Student: A glutamate stands out on this target, with arginine and tyrosine side chains of the starting minibinder gathered around it. The target is a CdiI immunity protein domain-containing protein from Mycolicibacterium, possibly just one domain of it.

Target: MSEDSVSYAIQQFFGGNFHQDWDLEAENWQSVIDNYAVGKGPSRLHALAQDIDDLRQMHGEDELKVLMPRRAHAAYNPRPITYKEWLGLVADRLRGHAAAIEGGAAH

Starting binder: MSPLEKAVEQAEEVLKKGLSVDEIAERLADIVIENGVSPFDLYYATYRPKLFYLLDSRQRRQDVWEEMYDKVREKESQ

The predicted pose of the binder on its target:
């Protein structure tokens, strides 16, 4: 089957972290991001955030409603906010972690 | 027995062996390829009863998933 419209990085991240049982180890989506970031380098976090930004910029909300569960393997439903809004928040949070690591490394 | 059920049994045997993240990921990737199953289906089917139980930290479970997925992609790109 083809997954050409959704990168491997997006599939790996959402499929592994937002699967149907995502809430066994996290209280909310913010905690999922925080857990994911443990042990990741800032360049990997920035690259993922950019992939997410590209995805949300390429597609309208009606497309994302289909792509996220079907192609990105995300079982999490962000209602009441849109997928487009949620993806932006996820990318921002990933960049926040990257910045914190970079700032810590300076000290 | 379905291909997924067979893959899950094989994965369980791998997970019992106390192997490194890399070796577990390699063997799970082989299982995915040999049985023709989705890596997502295998991961989900083993998460609650097997990976969660046998891999006792969130970081190890995440590392195995990420490395297994990467290895499946490498094997399929050939």
């Amino acid at each position: 089957m083809s997954e050409d419209s959704v990168s491997y990085a997006i599939q790996q991240f959402f499929g592994g972290n937002f699967h149907q049982d995502w809430d066994l180890e996290a209280e909310n989506w913010q905690s999922v991001i925080d857990n994911y970031a443990v042990g990741k380098g800032p360049s990997r976090l920035h690259a993922l955030a950019q992939d997410i930004d590209d995805l949300r910029q390429m597609h309208g909300e009606d497309e994302l409603k289909v792509l996220m569960p079907r192609r990105a393997h995300a079982a999490y439903n962000p209602r009441p906010i849109t997928y487009k809004e949620w993806l932006g928040l996820v990318a921002d949070r990933l960049r926040g972690h990257a910045a914190a690591i970079e700032g810590g490394a300076a000290h | 027995m379905s291909p997924l059920e067979k893959a899950v049994e094989q994965a369980e045997e791998v997970l019992k062996k106390g192997l490194s993240v890399d070796e577990i990921a390699e063997r799970l990737a082989d299982i995915v390829i040999e049985n023709g199953v989705s890596p997502f289906d295998l991961y989900y089917a083993t998460y609650r009863p097997k990976l969660f139980y046998l891999l006792d930290s969130r970081q190890r479970r995440q590392d195995v998933w990420e490395e297994m997925y990467d290895k499946v992609r490498e094997k399929e790109s050939q």

How do they meet?

Tutor: That is target Glu25, met by binder Tyr47, Arg58 and Arg61. The binder's third helix covers target Gly15, Gly16 and His19, while its fourth reaches target Tyr8, Gln12, Lys40 and Arg44. All structures and binding changes here are computed, not measured.

Student: What does the binder edit p.Arg58His do?

Tutor: Arg58, in the fourth helix, salt-bridges target Glu25, hydrogen-bonds to its backbone and touches target Asn35. Predicted binding is essentially unchanged, so the starting design remains the incumbent, our best so far. Histidine hydrogen-bonds to Glu25 and still touches Asn35, suggesting that this salt bridge is dispensable.

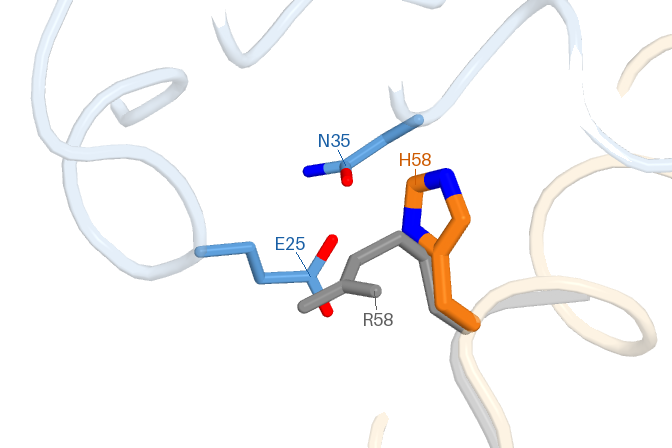
The p.Arg58His edit beside target Glu25 and Asn35, with the old side chain gray, the new one orange and target residues blue. Each close-up shows one of several predicted models, with close polar atoms joined by dashes; the text follows the consensus of the predictions, so the two can differ.

Student: And p.Tyr44His/p.Arg61Glu/p.Glu66Lys/p.Glu76Tyr?

Tutor: Tyr44 grazes target Gln20, Arg61 pairs with target Glu25, and Glu66 contacts target Gln12 while salt-bridging Lys40 and Arg44. Glu76 has no stable partner. The modelled interface deteriorates sharply, and no reliable arrangement emerges. The charge reversals probably set like charges against each other, though no edit is isolated.

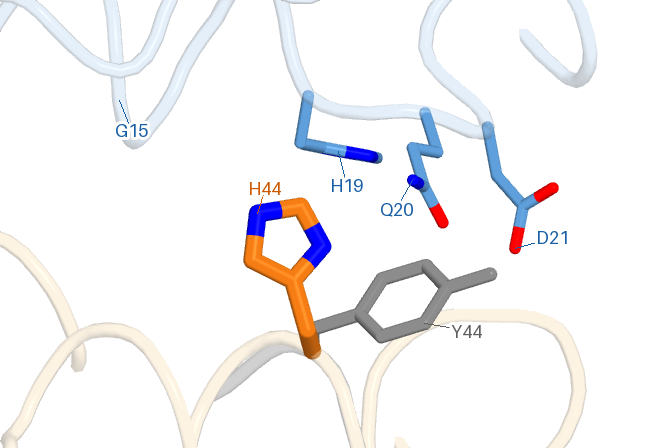
The p.Tyr44His edit, overlaid on the earlier pose, near target His19, Gln20 and Asp21.

Student: What about p.Tyr69Thr?

Tutor: Tyr69, in the fourth helix, rests against target Tyr8 and Gln12 and hydrogen-bonds to target Gln11. The edit is predicted to strengthen binding, making this variant the incumbent. Threonine hydrogen-bonds to Tyr8 and Gln12, and both it and binder Asp70 gain backbone hydrogen bonds to Tyr8. This polar network may suit the patch better than tyrosine's contacts do.

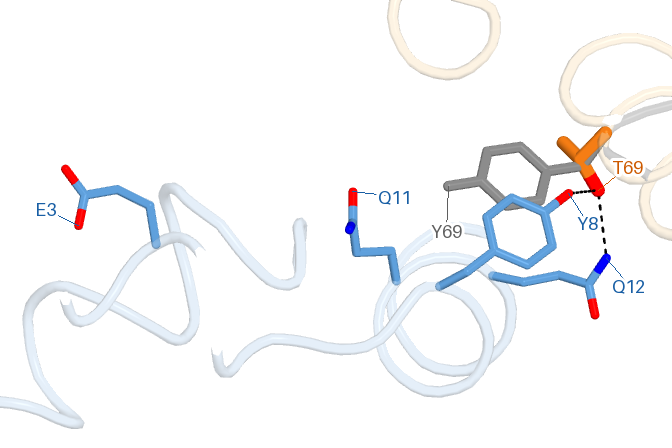
The p.Tyr69Thr edit among target Tyr8, Gln11 and Gln12.

Student: How does p.Arg58Ile fare?

Tutor: In the incumbent, Arg58 simply lies against target Glu25 and Asn35. Predicted binding is greatly reduced, and the binder cannot be placed with confidence. Since histidine is tolerated, lost charge is an unlikely explanation. Isoleucine's branch next to the backbone may fit poorly, but the contacts cannot establish that.

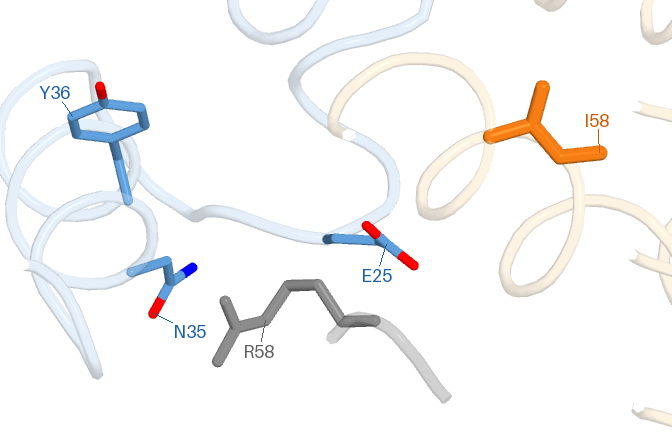
The p.Arg58Ile edit, overlaid on the earlier pose, with target Glu25, Asn35 and Tyr36.

Student: What happens with p.Phe40Asn/p.Tyr44His/p.Glu66Asp/p.Arg73Tyr?

Tutor: Phe40 covers target Gln11, Gly15 and His73, and Tyr44 now hydrogen-bonds to target Gln20. Glu66 bridges target Lys40 and Arg44, and Arg73 leans on target Tyr8. Together the edits are predicted to diminish binding severely.

Asn40 reaches only His73, and the shorter Asp66 keeps the Lys40 bridge but loses Arg44. His44 touches target His19 and Gln20, while Tyr73 stays on Tyr8. Lost aromatic packing and the missing salt bridge are plausible causes, inseparable here.

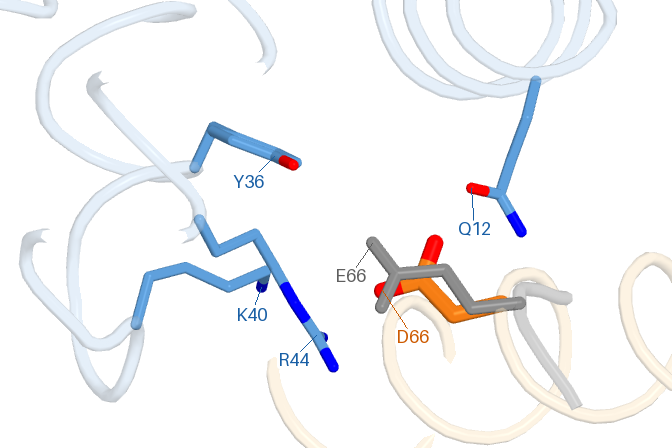
The p.Glu66Asp edit facing target Gln12, Lys40 and Arg44.

Student: And p.Arg58Pro/p.Glu67Arg/p.Thr69Ser/p.Arg73Gln?

Tutor: Arg58 touches target Glu25 and Asn35, Thr69 bonds to target Tyr8 and Gln12, and Arg73 touches Tyr8. Glu67 makes no lasting contact. The combination is predicted to be neutral and is not retained.

Proline still touches Glu25, glutamine still meets Tyr8, and serine preserves threonine's hydrogen bonds, presumably because it shares the hydroxyl. Binder Gln62 trades a hydrogen bond to target Tyr36's backbone for one to target Lys40.

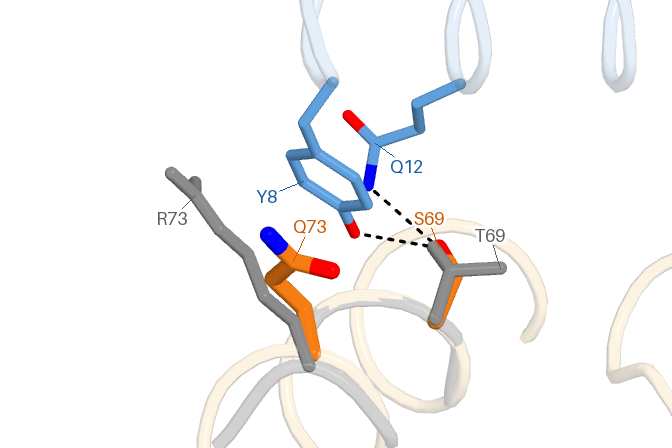
The p.Thr69Ser/p.Arg73Gln edits beside target Tyr8 and Gln12.

Student: What comes of p.Tyr43Phe/p.Tyr44Asn?

Tutor: In the third helix, Tyr43 covers target Gly16 and His19 and hydrogen-bonds to the glycine's backbone, while Tyr44 bonds to target Gln20. The modelled interface improves, and both edits carry forward.

Phe43 keeps the packing without the hydrogen bond, so the ring seems to be what matters: glycine leaves room for a flat side chain to approach. Asn44 bonds to Gln20's backbone, perhaps a steadier partner than a flexible side chain. Either edit could supply the gain.

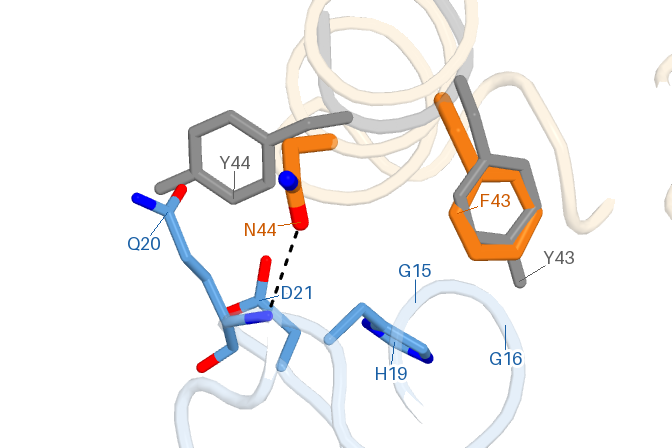
The p.Tyr43Phe/p.Tyr44Asn edits with target Gly16, His19 and Gln20.

Student: How about p.Arg73Trp?

Tutor: Arg73 lies against target Tyr8. Predicted binding stays about level, so arginine remains. Tryptophan meets the same tyrosine and finds no new partner, which may be why its larger surface adds nothing evident.

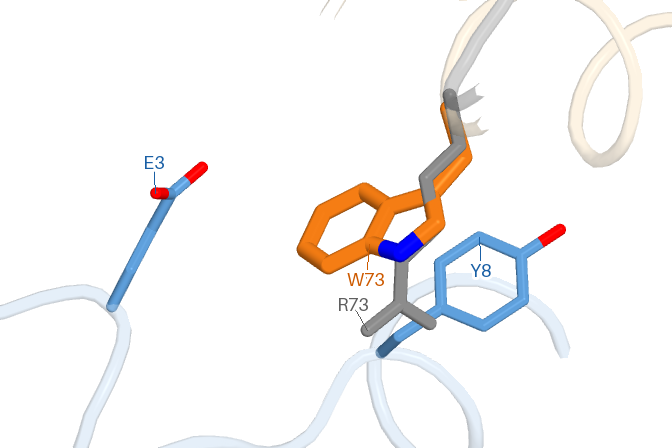
The p.Arg73Trp edit near target Glu3 and Tyr8.

Student: And p.Tyr53Phe?

Tutor: Tyr53, in a binder loop, touches target Leu24 and Glu25 and hydrogen-bonds to the latter. This edit is predicted to be neutral, leaving the incumbent in place. Phenylalanine rests against both residues, suggesting that the hydroxyl contributes little.

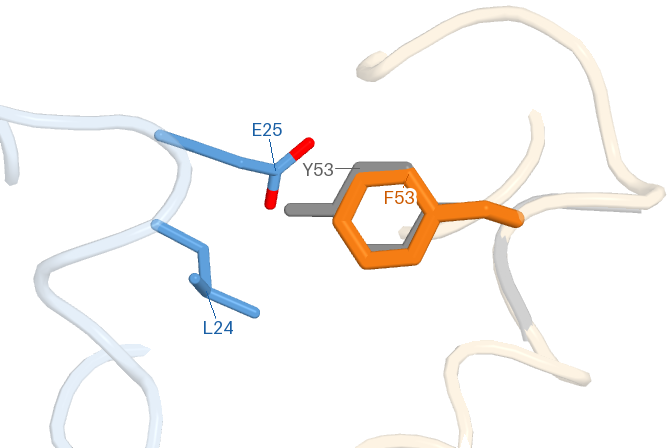
The p.Tyr53Phe edit against target Leu24 and Glu25.

Student: What does p.Tyr47Ala do?

Tutor: From the third helix, Tyr47 presses against target His19 and hydrogen-bonds to target Glu25. The edit is predicted to weaken binding greatly. Alanine maintains no contact with the target. As this edit stands alone, it points to tyrosine as an anchor, probably because its ring and hydroxyl span those neighbouring patches.

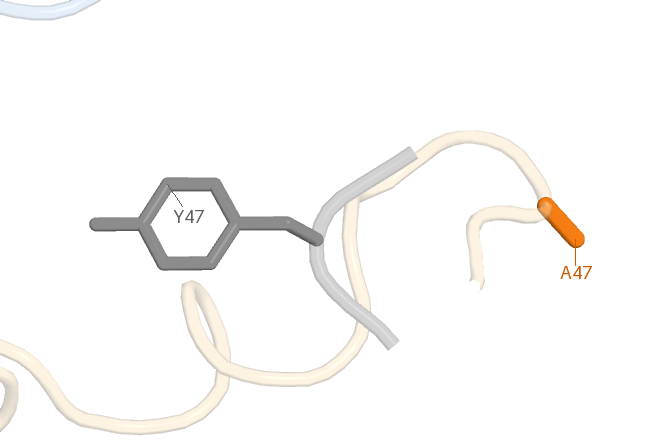
The p.Tyr47Ala edit, with the old binder overlaid on the new pose and no target residue close enough to draw.

Student: What about p.Pro49Lys/p.Arg58Leu/p.Glu67Arg/p.Met68Phe?

Tutor: Of these, only Arg58 has a consistent partner, now just target Asn35. Predicted binding is improved, and the whole set enters the incumbent.

Leucine touches both Asn35 and target Glu25, while the other new residues make no stable contact. Binder Tyr47 also settles against Glu25, and binder Gln62 leaves target Tyr36. Leucine branches farther from the backbone than isoleucine and may fit more easily, but the other edits could help by adjusting the binder's helices.

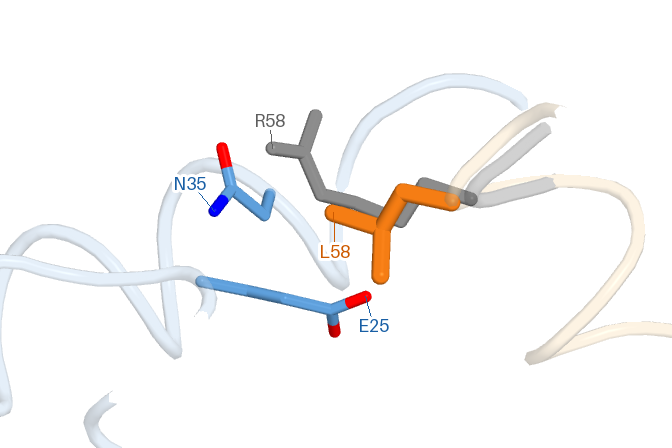
The p.Arg58Leu edit beside target Glu25 and Asn35.

Student: And p.Gln59Arg?

Tutor: Gln59, in the fourth helix, only brushes target Val38. The modelled interface holds about steady, and glutamine stays. Arginine skims target Val38 and Gly39, apparently too peripheral to matter and without an acidic partner.

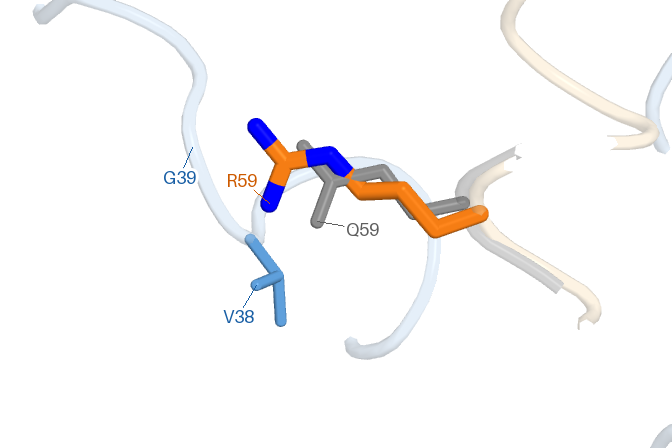
The p.Gln59Arg edit near target Val38 and Gly39.

Student: How does p.Tyr53Arg/p.Arg61Glu fare?

Tutor: Tyr53 rests on target Leu24 and Glu25, and Arg61 salt-bridges that glutamate. The pair is predicted to be strongly deleterious, with no dependable placement of the binder. Both variants containing Glu61 fare badly, consistent with repulsion from Glu25, although losing the Tyr53 ring may also contribute.

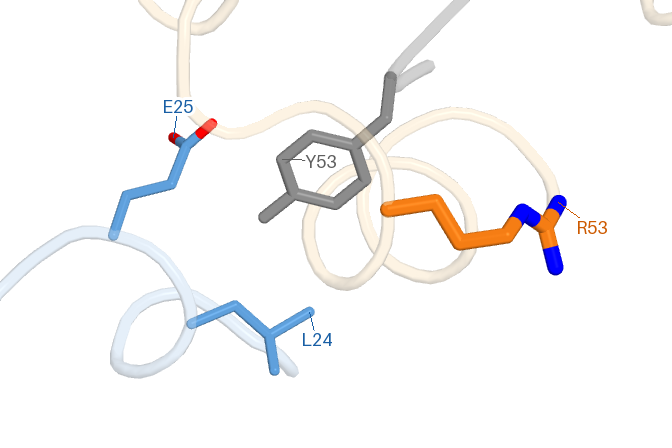
The p.Tyr53Arg edit, overlaid on the earlier pose, with target Leu24 and Glu25.

Student: What happens with p.Pro39Val?

Tutor: Pro39, in the third helix, has no persistent target contact. The edit is predicted to boost binding and joins the incumbent. Valine has no such contact either, though binder Tyr53 regains its hydrogen bond to target Glu25 and leaves target Leu24. Replacing proline might subtly reposition the helix, but the contacts do not clearly explain the gain.

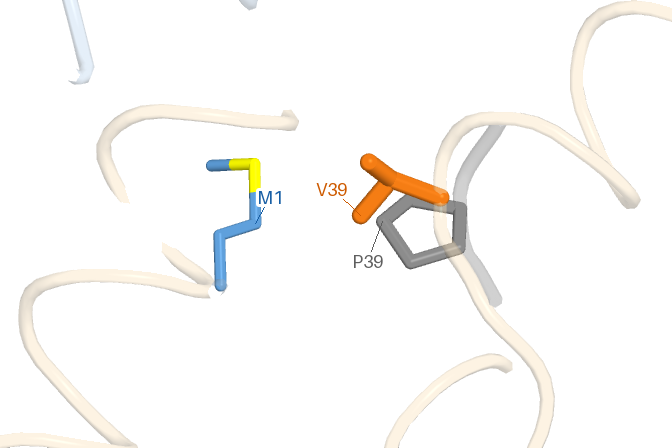
The p.Pro39Val edit with target Met1.

Student: And p.Gln59Arg/p.Arg61Met/p.Glu66Arg/p.Asp70Glu?

Tutor: Gln59 grazes target Val38, Arg61 pairs with target Glu25, Glu66 pairs with target Lys40 and Arg44, and Asp70 hydrogen-bonds to target Tyr8 and Gln12. Predicted binding is sharply reduced, leaving no trustworthy pose.

Arg59 is tolerated alone, so suspicion falls on the others. Methionine cannot form a salt bridge, Arg66 would face positive charges, and the longer Glu70 might disturb the hydrogen bonds.

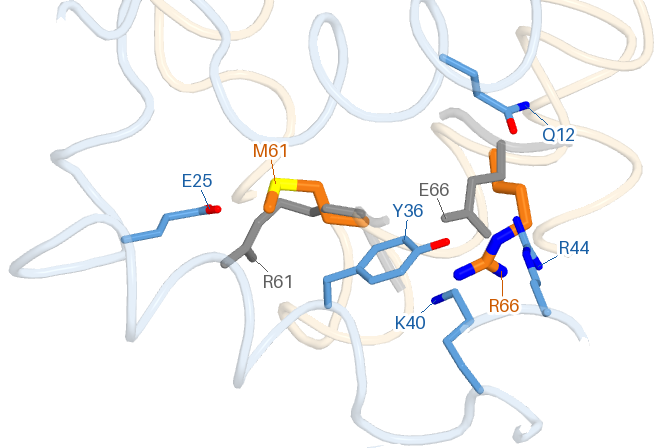
The p.Arg61Met/p.Glu66Arg edits, overlaid on the earlier pose, with target Gln12, Glu25, Lys40 and Arg44.

Student: What about p.Thr69Phe?

Tutor: Thr69 hydrogen-bonds to target Tyr8 and Gln12. Predicted binding is roughly unchanged, so threonine stays. Phenylalanine lies against target Tyr8, Gln11 and Gln12. Binder Asp70 loses its backbone bond to Tyr8, while binder Arg73 bonds to Gln11 and binder Tyr53 returns to target Leu24. These gains may offset the lost hydrogen bonds, so small size is apparently not required here.

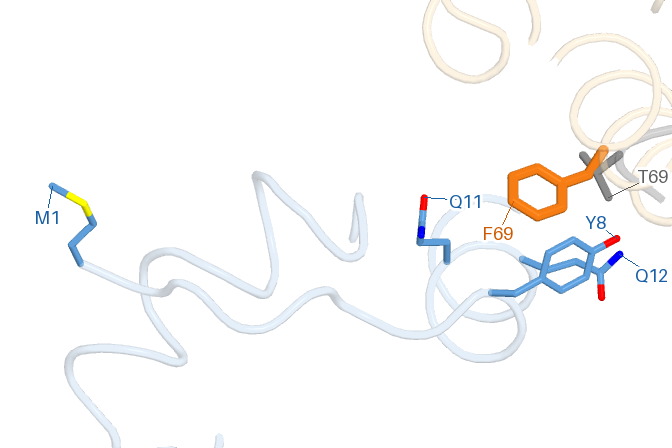
The p.Thr69Phe edit among target Tyr8, Gln11 and Gln12.

Student: Where does that leave the design?

Tutor: The overall best carries p.Pro39Val/p.Tyr43Phe/p.Tyr44Asn/p.Pro49Lys/p.Arg58Leu/p.Glu67Arg/p.Met68Phe/p.Tyr69Thr. Its predicted binding is greatly improved over the start, and its interface is modelled with confidence.

Final binder: MSPLEKAVEQAEEVLKKGLSVDEIAERLADIVIENGVSVFDLFNATYRKKLFYLLDSLQRRQDVWERFTDKVREKESQ

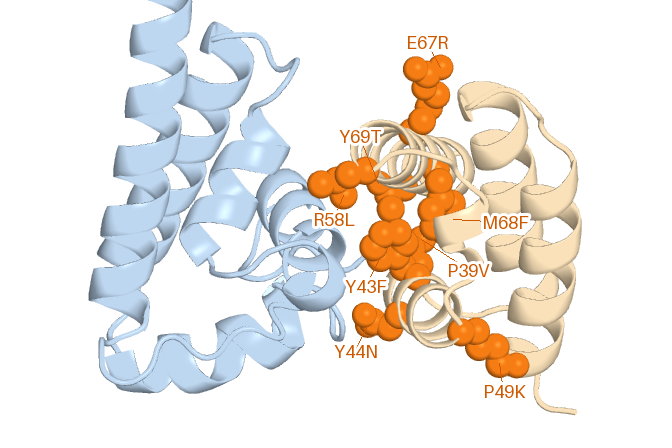
The whole final complex, with the target pale blue, the binder pale orange and side chains that differ from the start as orange spheres.

Student: What does this target want from a binder?

Tutor: The predictions favor aromatic rings at binder positions 40, 43 and 47, covering the surface around target Gly15, Gly16 and His19. Tyr47 has the clearest individual support. Alongside them, binder Asn44 offers a short polar side chain to target Gln20's backbone.

They also favor matched charges: binder Arg61 opposite target Glu25, and binder Glu66 reaching target Lys40 and Arg44, though that evidence comes from combined edits. Binder Arg48 pairs with target Asp21 but is never varied. Around Glu25, a ring at binder position 53 and leucine at 58 fit well. Target Tyr8 and Gln12 accept hydrogen bonds from binder Thr69 and Asp70, with phenylalanine at 69 a comparable alternative.

The predictions argue against trimming Tyr47 to alanine, placing isoleucine at 58, or reversing the charges at 61 and 66, and they suggest caution about shrinking Phe40 or Glu66. Larger side chains at binder positions 59 and 73 bring no predicted gain, whereas valine at 39 shows that a residue without a stable target contact can still improve the modelled interface.